# Designing a nanobody against acylphosphatase

The target is acylphosphatase from Bacillaceae.

Target sequence: MRKHLTISGRVQGVGFRNSAQMRAKEMNLYGWVQNNDDGTVELEVEGKEERLNTFIQQLDEGLNKFINVEHMEIETMEDYGYDSFQTR

Starting nanobody, numbered sequentially rather than by an antibody scheme: QVQLQESGGGLVQAGGSLRLSCTTSGFTSSIKTMSWFRQAPGEEREFVGAIIVNRSILDYADSVKGRFTISRDNAKNTFYLQMNSLKTEDTAVYYCAADVTGSWNITSEGKYDYWGQGTQVTVSS

Structure prediction before any mutation:
Amino acid sequence: MRKHLTISGRVQGVGFRNSAQMRAKEMNLYGWVQNNDDGTVELEVEGKEERLNTFIQQLDEGLNKFINVEHMEIETMEDYGYDSFQTR
Amino acid sequence: QVQLQESGGGLVQAGGSLRLSCTTSGFTSSIKTMSWFRQAPGEEREFVGAIIVNRSILDYADSVKGRFTISRDNAKNTFYLQMNSLKTEDTAVYYCAADVTGSWNITSEGKYDYWGQGTQVTVSS
Repeated sequence: MRKHLTISGRVQGVGFRNSAQMRAKEMNLYGWVQNNDDGTVELEVEGKEERLNTFIQQLDEGLNKFINVEHMEIETMEDYGYDSFQTR
Repeated sequence: QVQLQESGGGLVQAGGSLRLSCTTSGFTSSIKTMSWFRQAPGEEREFVGAIIVNRSILDYADSVKGRFTISRDNAKNTFYLQMNSLKTEDTAVYYCAADVTGSWNITSEGKYDYWGQGTQVTVSS
């Protein structure tokens, strides 16, 4: 399972991408994370459904004390075949 | 008794729009997630989209992203599926489903204990 996320809130300049990459690697999830020009964070994550959903719940809770997630827009799709998790 | 009632289905031309409603009643616990599923003849029921009500989180199947929007009117105990740019492939019976447990497995039909009876949407070319 793969999910594409667009995340709004206090999510840029607060260590979101680094924290997301570190956590995804710990959980054996693959994909990428990037900042968008509109202040949102965009990411794709793929892996086992239950592990993927746990990761997304942790993103929503905030991966550090400076992160505040206000909204997520998610697209659920089939696997692409990522073999790493990259900050881009 | 807990009830979900879909309405707003019908026949529409390709490229057209419909708004489905899911009216809820009889719930003693807060609805945590409301989802829409659909089933075409001879197919398994498939995920369309969901809203995690208390977190402003929306999830859509890739086949409908950008065309379908889920919203709610809490004052009317009603959830909506706005369907735009309809395609013949969208022809199906549409079901709403509710979860009161707060499961994050929102795309899995087996995680929903409360279902409506379904409403038919038919998209003609």

Every structure and outcome here is a computed prediction, and none comes from measurement.

## CDR2 and nearby contacts along the target's strand

The first candidate combines p.Asp59Val in CDR2 with p.Thr107Asn in CDR3. For this binder, the pair is predicted to hinder binding severely. The starting nanobody remains the baseline, the best design so far, on which each candidate is built and which changes only when one improves on it.

Binder Asp59 forms a salt bridge with target Lys3, hydrogen-bonds to target Thr76 and rests against target Ile74. Valine keeps only the Ile74 contact. Meanwhile, binder residue 107 trades a hydrogen bond to target Glu49 for one to Thr76. Losing the aspartate's polar network is a plausible cause, but the two edits cannot be judged separately.

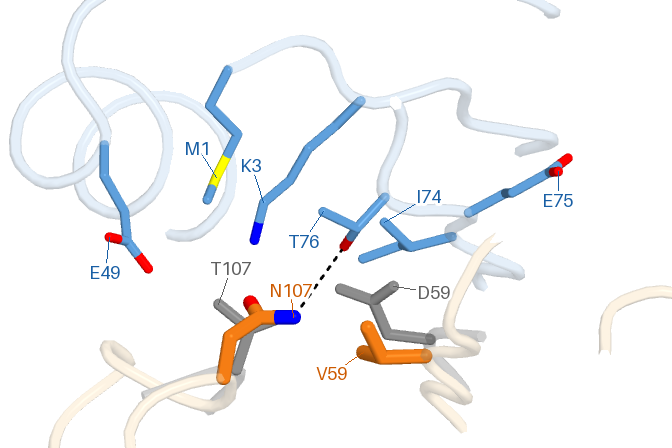
The edits p.Asp59Val and p.Thr107Asn, with old side chains in gray, new ones in orange, and target residues including Lys3, Glu49, Ile74 and Thr76 in blue. Only one of the repeated predictions is pictured each time, with dashes for its possible hydrogen bonds; the text counts only contacts that most of the models share.

After p.Arg55Asn in CDR2, the predicted affinity for the target is much lower. Binder Arg55 makes a salt bridge with target Asp60 and a hydrogen bond to the backbone of target Val69, linking a helix and a strand. With asparagine, the complex cannot be modelled reliably. A short, neutral amide probably lacks both the reach and the charge for this job.

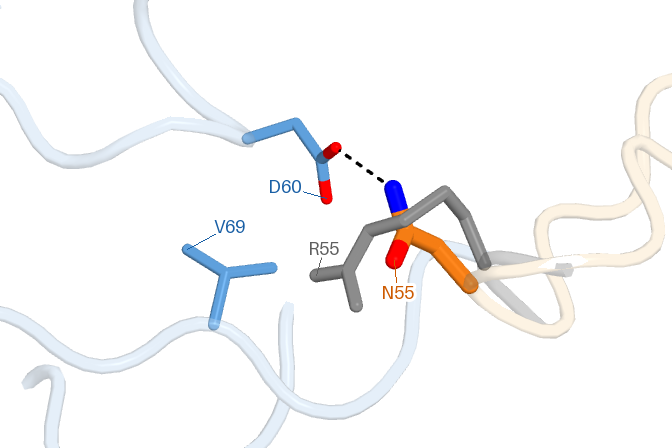
The p.Arg55Asn site with target Asp60 and Val69.

Versus the baseline, the CDR2 candidate p.Leu58Ile is expected to be by far the weaker binder. Binder Leu58 pairs its backbone with those of target Met72 and Ile74, as neighbouring strands do in a sheet. Isoleucine retains these hydrogen bonds and adds a contact with target His71, so the contacts do not explain the loss.

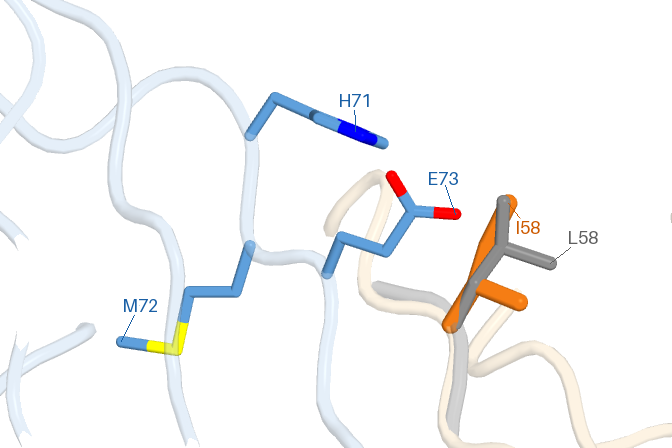
The p.Leu58Ile edit beside target His71, Met72 and Glu73.

## CDR3 and CDR2 near the target's helix

The CDR3 candidate p.Asn105Phe is compared with the baseline, and its predicted binding is about equivalent. Binder Asn105 hydrogen-bonds to target Asn53, whereas phenylalanine lies against target Glu50. Binder Ser56 also gains packing against target His71. Either the hydrogen bond is worth little or the new packing makes up for it.

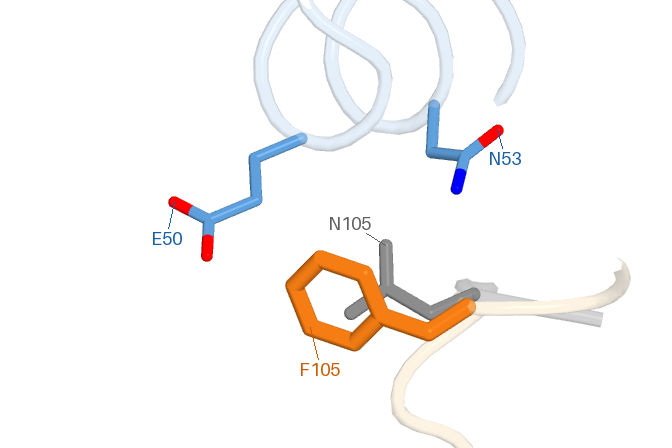
The p.Asn105Phe site with target Glu50 and Asn53.

With p.Ile57Met in CDR2, the modelled association with the target seems to deteriorate sharply. Binder Ile57 fits against target Asp60, Met72 and Ile74, where helix meets strand. The methionine candidate has no dependable placement on the target. Since both side chains are nonpolar, hydrophobicity alone appears insufficient, and the compact, branched shape of isoleucine may matter.

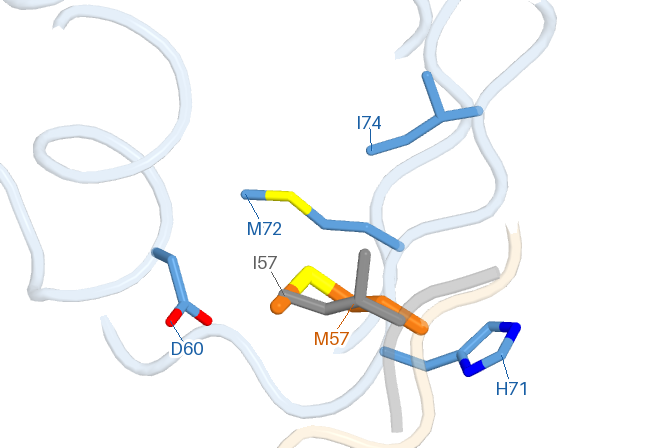
The p.Ile57Met edit among target Asp60, His71, Met72 and Ile74.

The CDR3 candidate p.Ser108Asn shows essentially unchanged binding in the prediction. Binder Ser108 only grazes target Glu49, and asparagine does the same. Exchanging small, neutral polar residues at the rim probably leaves little to gain or lose.

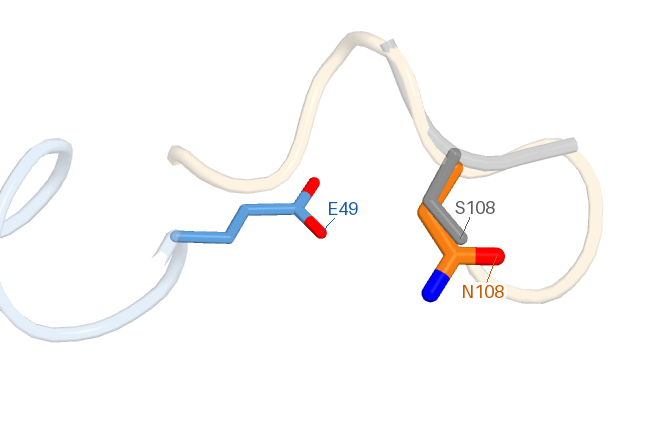
The p.Ser108Asn site with target Glu49.

For this binder, p.Trp104Arg in CDR3 is predicted to hinder binding greatly. Binder Trp104 lies across Ile56, Gln57 and Asp60 of the target helix, while its backbone hydrogen-bonds to target Asn53. Arginine could in principle pair with Asp60, yet no trustworthy bound arrangement emerges. A flexible, charged chain seems a poor substitute for an aromatic face.

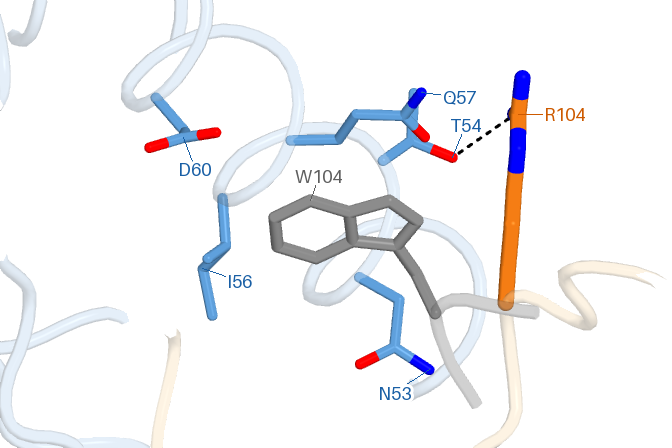
The p.Trp104Arg edit near target Asn53, Ile56, Gln57 and Asp60.

After p.Trp104Ser at the same position, the computed affinity is far lower. Serine keeps the backbone bond to target Asn53 and touches target Glu50, but gives up the ring's packing along the helix. Other contacts go too, including the hydrogen bonds from binder Arg55 to target Val69 and from binder Asn105 to target Asn53. A large ring here may help seat both loops.

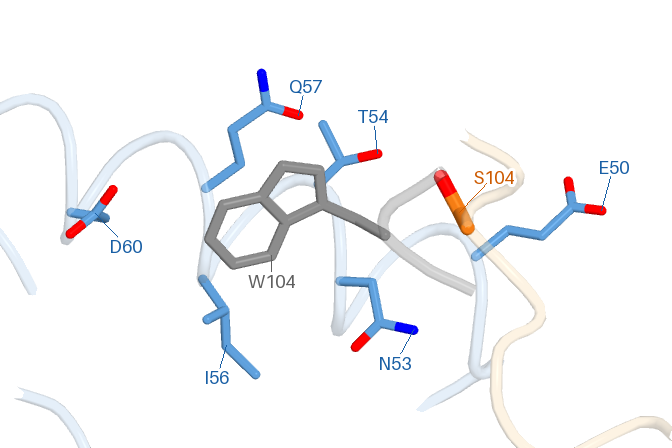
The p.Trp104Ser edit near target Glu50, Asn53, Ile56, Gln57 and Asp60.

Against the baseline, the CDR3 candidate p.Asn105Pro is predicted to be much the weaker binder. Proline contacts target Glu49 in place of the hydrogen bond to target Asn53, and the backbone of binder Trp104 also loses its bond to Asn53. Phenylalanine gives up the asparagine's bond without evident cost, so the likelier problem is proline itself, which restricts the loop's conformation and has no backbone NH.

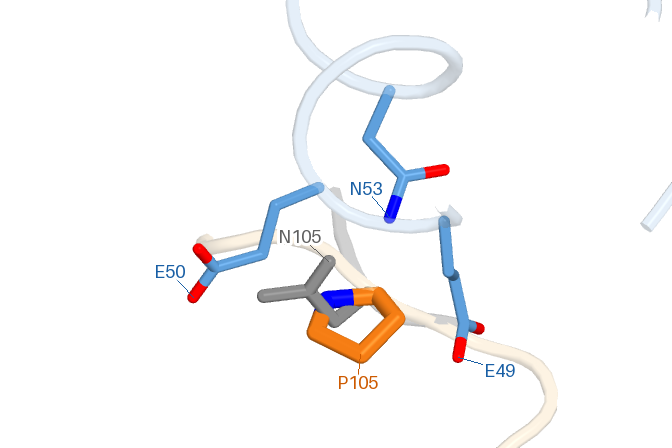
The p.Asn105Pro site with target Glu49, Glu50 and Asn53.

## Charged side chains in and around the interface

The CDR1 candidate p.Lys32Asp is set against the baseline, and its computed binding is worse. Neither lysine nor aspartate makes a lasting contact with the target, so direct contacts offer no explanation. The charge reversal might affect the neighbouring loops or act at a distance on this rather acidic target surface.

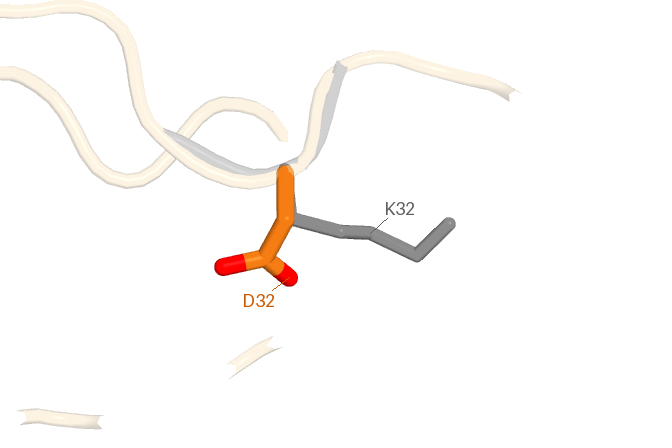
The p.Lys32Asp site, with no target residue near enough to draw.

With p.Asp59His in CDR2, the predicted association seems to deteriorate badly. Binder Asp59 engages target Lys3, Ile74 and Thr76, whereas the histidine candidate cannot be placed with confidence. Histidine is bulkier and, like the earlier valine, lacks a negative charge. This single edit supports the inference that the site favors a small carboxylate.

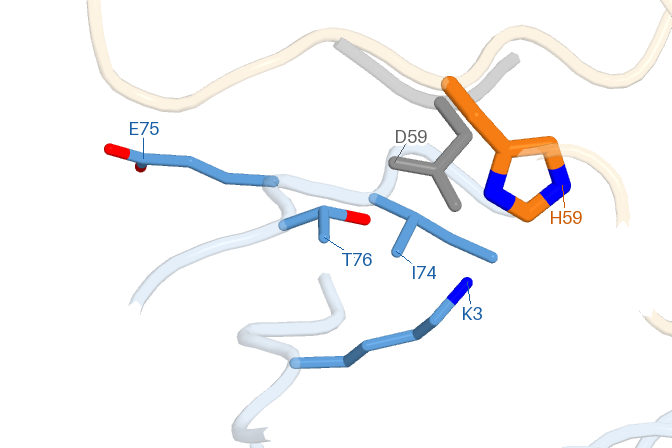
The p.Asp59His candidate overlaid on the baseline's pose, with target Lys3, Ile74, Glu75 and Thr76.

The CDR3 candidate p.Ser108Lys shows poorer predicted binding. Where serine only brushes target Glu49, lysine lies against it and forms a salt bridge, but binder Thr107 loses its packing against target Thr76. An exposed salt bridge often yields little once water is displaced and a long side chain is immobilized, and this one may not repay the disturbance next door.

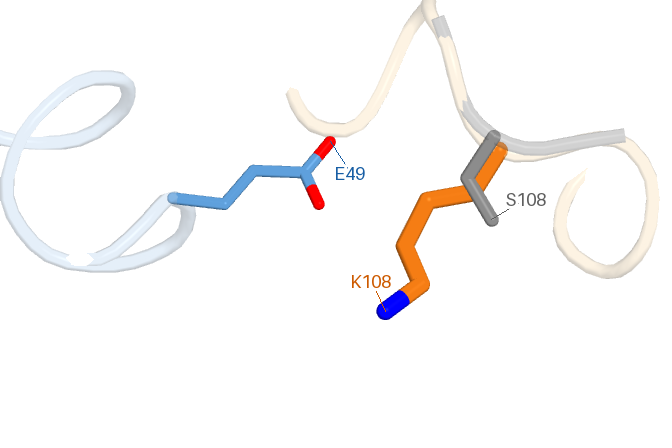
The p.Ser108Lys edit beside target Glu49.

## The surface around target Asp60

For this binder, p.Ile57Lys in CDR2 is expected to hinder binding heavily. The isoleucine's packing against target Asp60, Met72 and Ile74 gives way to a complex too uncertain to interpret. Although Asp60 offers an opposite charge, the other two neighbours are nonpolar. Taken with methionine, lysine suggests that long, flexible side chains fit this site poorly.

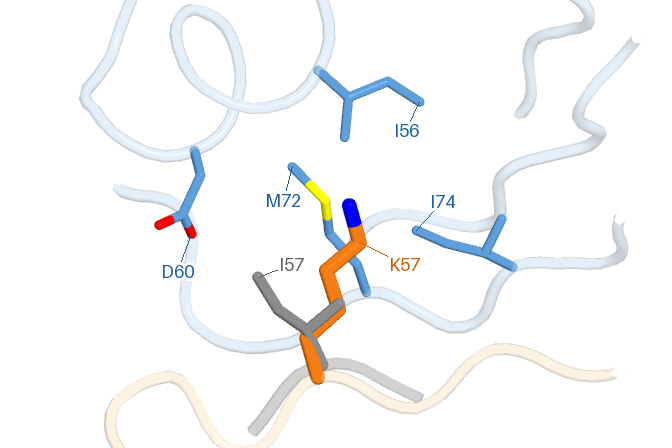
The p.Ile57Lys candidate overlaid on the baseline's pose, with target Ile56, Asp60, Met72 and Ile74.

After p.Trp104Tyr in CDR3, the predicted affinity is higher, and this candidate becomes the baseline. Tyrosine preserves the packing against target Ile56, Gln57 and Asp60 and adds a hydrogen bond to Asp60, though the backbone bond to target Asn53 is lost. Elsewhere, a close approach of like charges between binder Asp62 and target Glu75 disappears, as does the packing of binder Thr107 against target Thr76.

Unlike arginine and serine, tyrosine keeps an aromatic face on the helix. Its advantage plausibly comes from combining that face with a hydroxyl able to donate a hydrogen bond to a carboxylate.

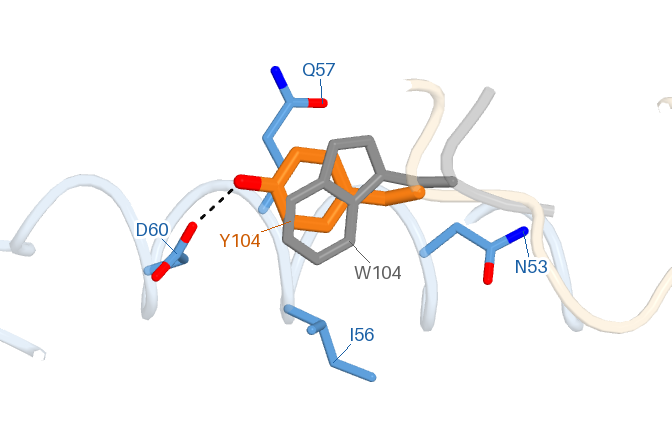
The p.Trp104Tyr edit near target Asn53, Ile56, Gln57 and Asp60.

## Loop positions behind the contact surface

Versus the new baseline, the CDR1 candidate p.Lys32Phe is predicted to be the stronger binder, and the edit is carried forward. Neither side chain holds a contact with the target, although binder Thr107 regains its packing against target Thr76. The effect is presumably indirect, perhaps through support of the loops. Removing the positive charge cannot be the whole explanation, because aspartate also removes it and fares worse.

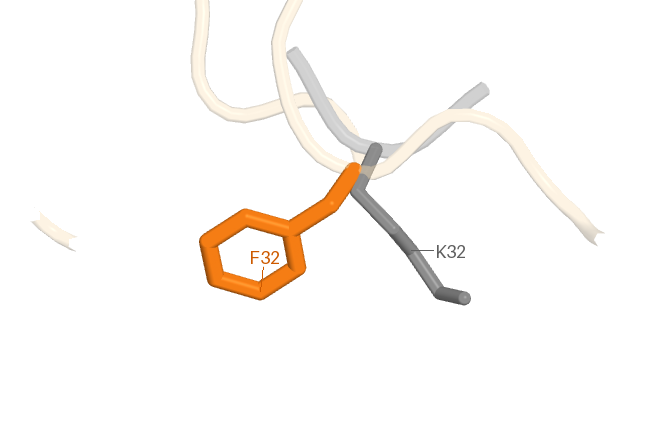
The p.Lys32Phe site, with no target residue close enough to show.

The next candidate pairs p.Val53Pro in CDR2 with p.Ile106Met in CDR3. Its computed binding is better than the baseline's, and both edits are kept. Binder residue 53 has no persistent target contact before or after, while residue 106 goes from none to a light touch on target Ile74. Binder Ile57 loses its contact with that same Ile74, and binder Asn105 loses its hydrogen bond to target Asn53.

These contacts do not account for the gain. Proline might steady CDR2, or methionine might fit better behind the interface, but neither edit is tested alone.

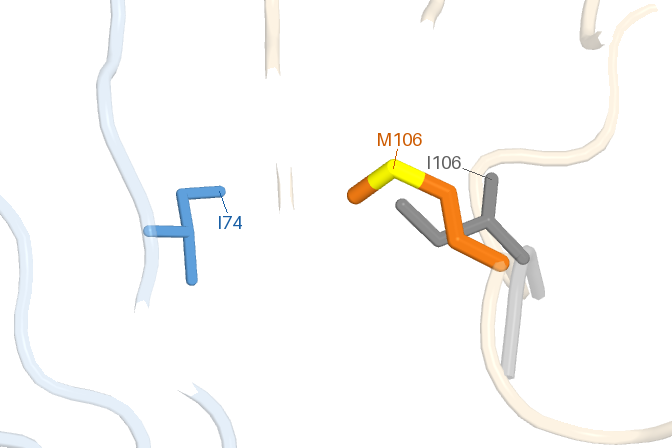
The p.Ile106Met edit beside target Ile74.

## The paired strands

With p.Leu58Thr in CDR2, the modelled association seems to hold, and the baseline keeps its leucine. Threonine preserves the backbone bonds to target Met72 and Ile74. It lacks the contact that leucine now makes with target Glu73, and binder Lys65 loses its packing and salt bridge there too, so these contacts appear dispensable in this setting. Threonine and isoleucine both branch at the beta carbon, so branching alone cannot explain the earlier isoleucine result, although the baselines differ.

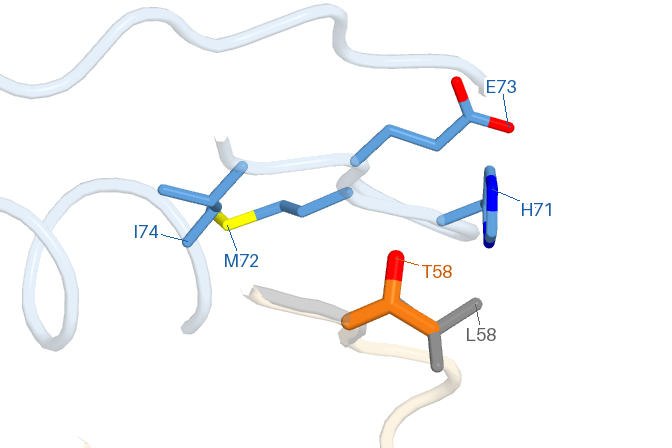
The p.Leu58Thr edit alongside target His71, Met72, Glu73 and Ile74.

## The whole interface

The best design overall carries p.Lys32Phe, p.Val53Pro, p.Trp104Tyr and p.Ile106Met. It is predicted to bind far better than the starting nanobody, and its interface is modelled with confidence.

Final sequence: QVQLQESGGGLVQAGGSLRLSCTTSGFTSSIFTMSWFRQAPGEEREFVGAIIPNRSILDYADSVKGRFTISRDNAKNTFYLQMNSLKTEDTAVYYCAADVTGSYNMTSEGKYDYWGQGTQVTVSS

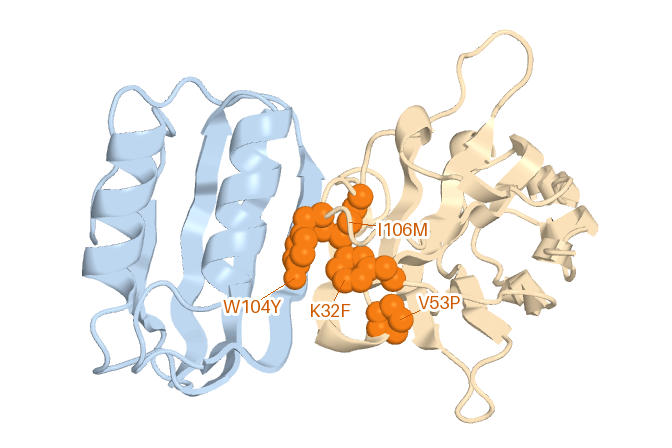
The final complex, with the target in pale blue, the binder in pale orange and the side chains that differ from the start as orange spheres.

The predictions favor a binder that pairs with the target's strand while covering the adjacent helix. The backbones of binder Ser56, Leu58, Tyr60 and Asp62 supply the pairing, with target Met72, Ile74 and Thr76. Three CDR2 side chains appear to anchor it: a long, positive Arg55 for target Asp60 and Val69, a compact, nonpolar Ile57 against target Asp60 and Met72, and a small, negative Asp59 for target Lys3 and Thr76.

On the helix, the predictions favor an aromatic residue at binder position 104, with tyrosine the best of those tried. Binder Thr107 adds a hydrogen bond to target Glu49, though its own worth is untested. Behind the interface, the binder does better with Phe32 and with Pro53 and Met106 as a pair. It tolerates threonine at 58, phenylalanine at 105 and asparagine at 108, without gain.

The edits to avoid in the binder, by these predictions, are those that shorten and neutralize Arg55, remove the carboxylate at 59, put a long, flexible chain at 57 or take the ring from 104. Isoleucine at 58, proline at 105 and aspartate at 32 are also disfavored, as is lysine at 108 despite its extra salt bridge.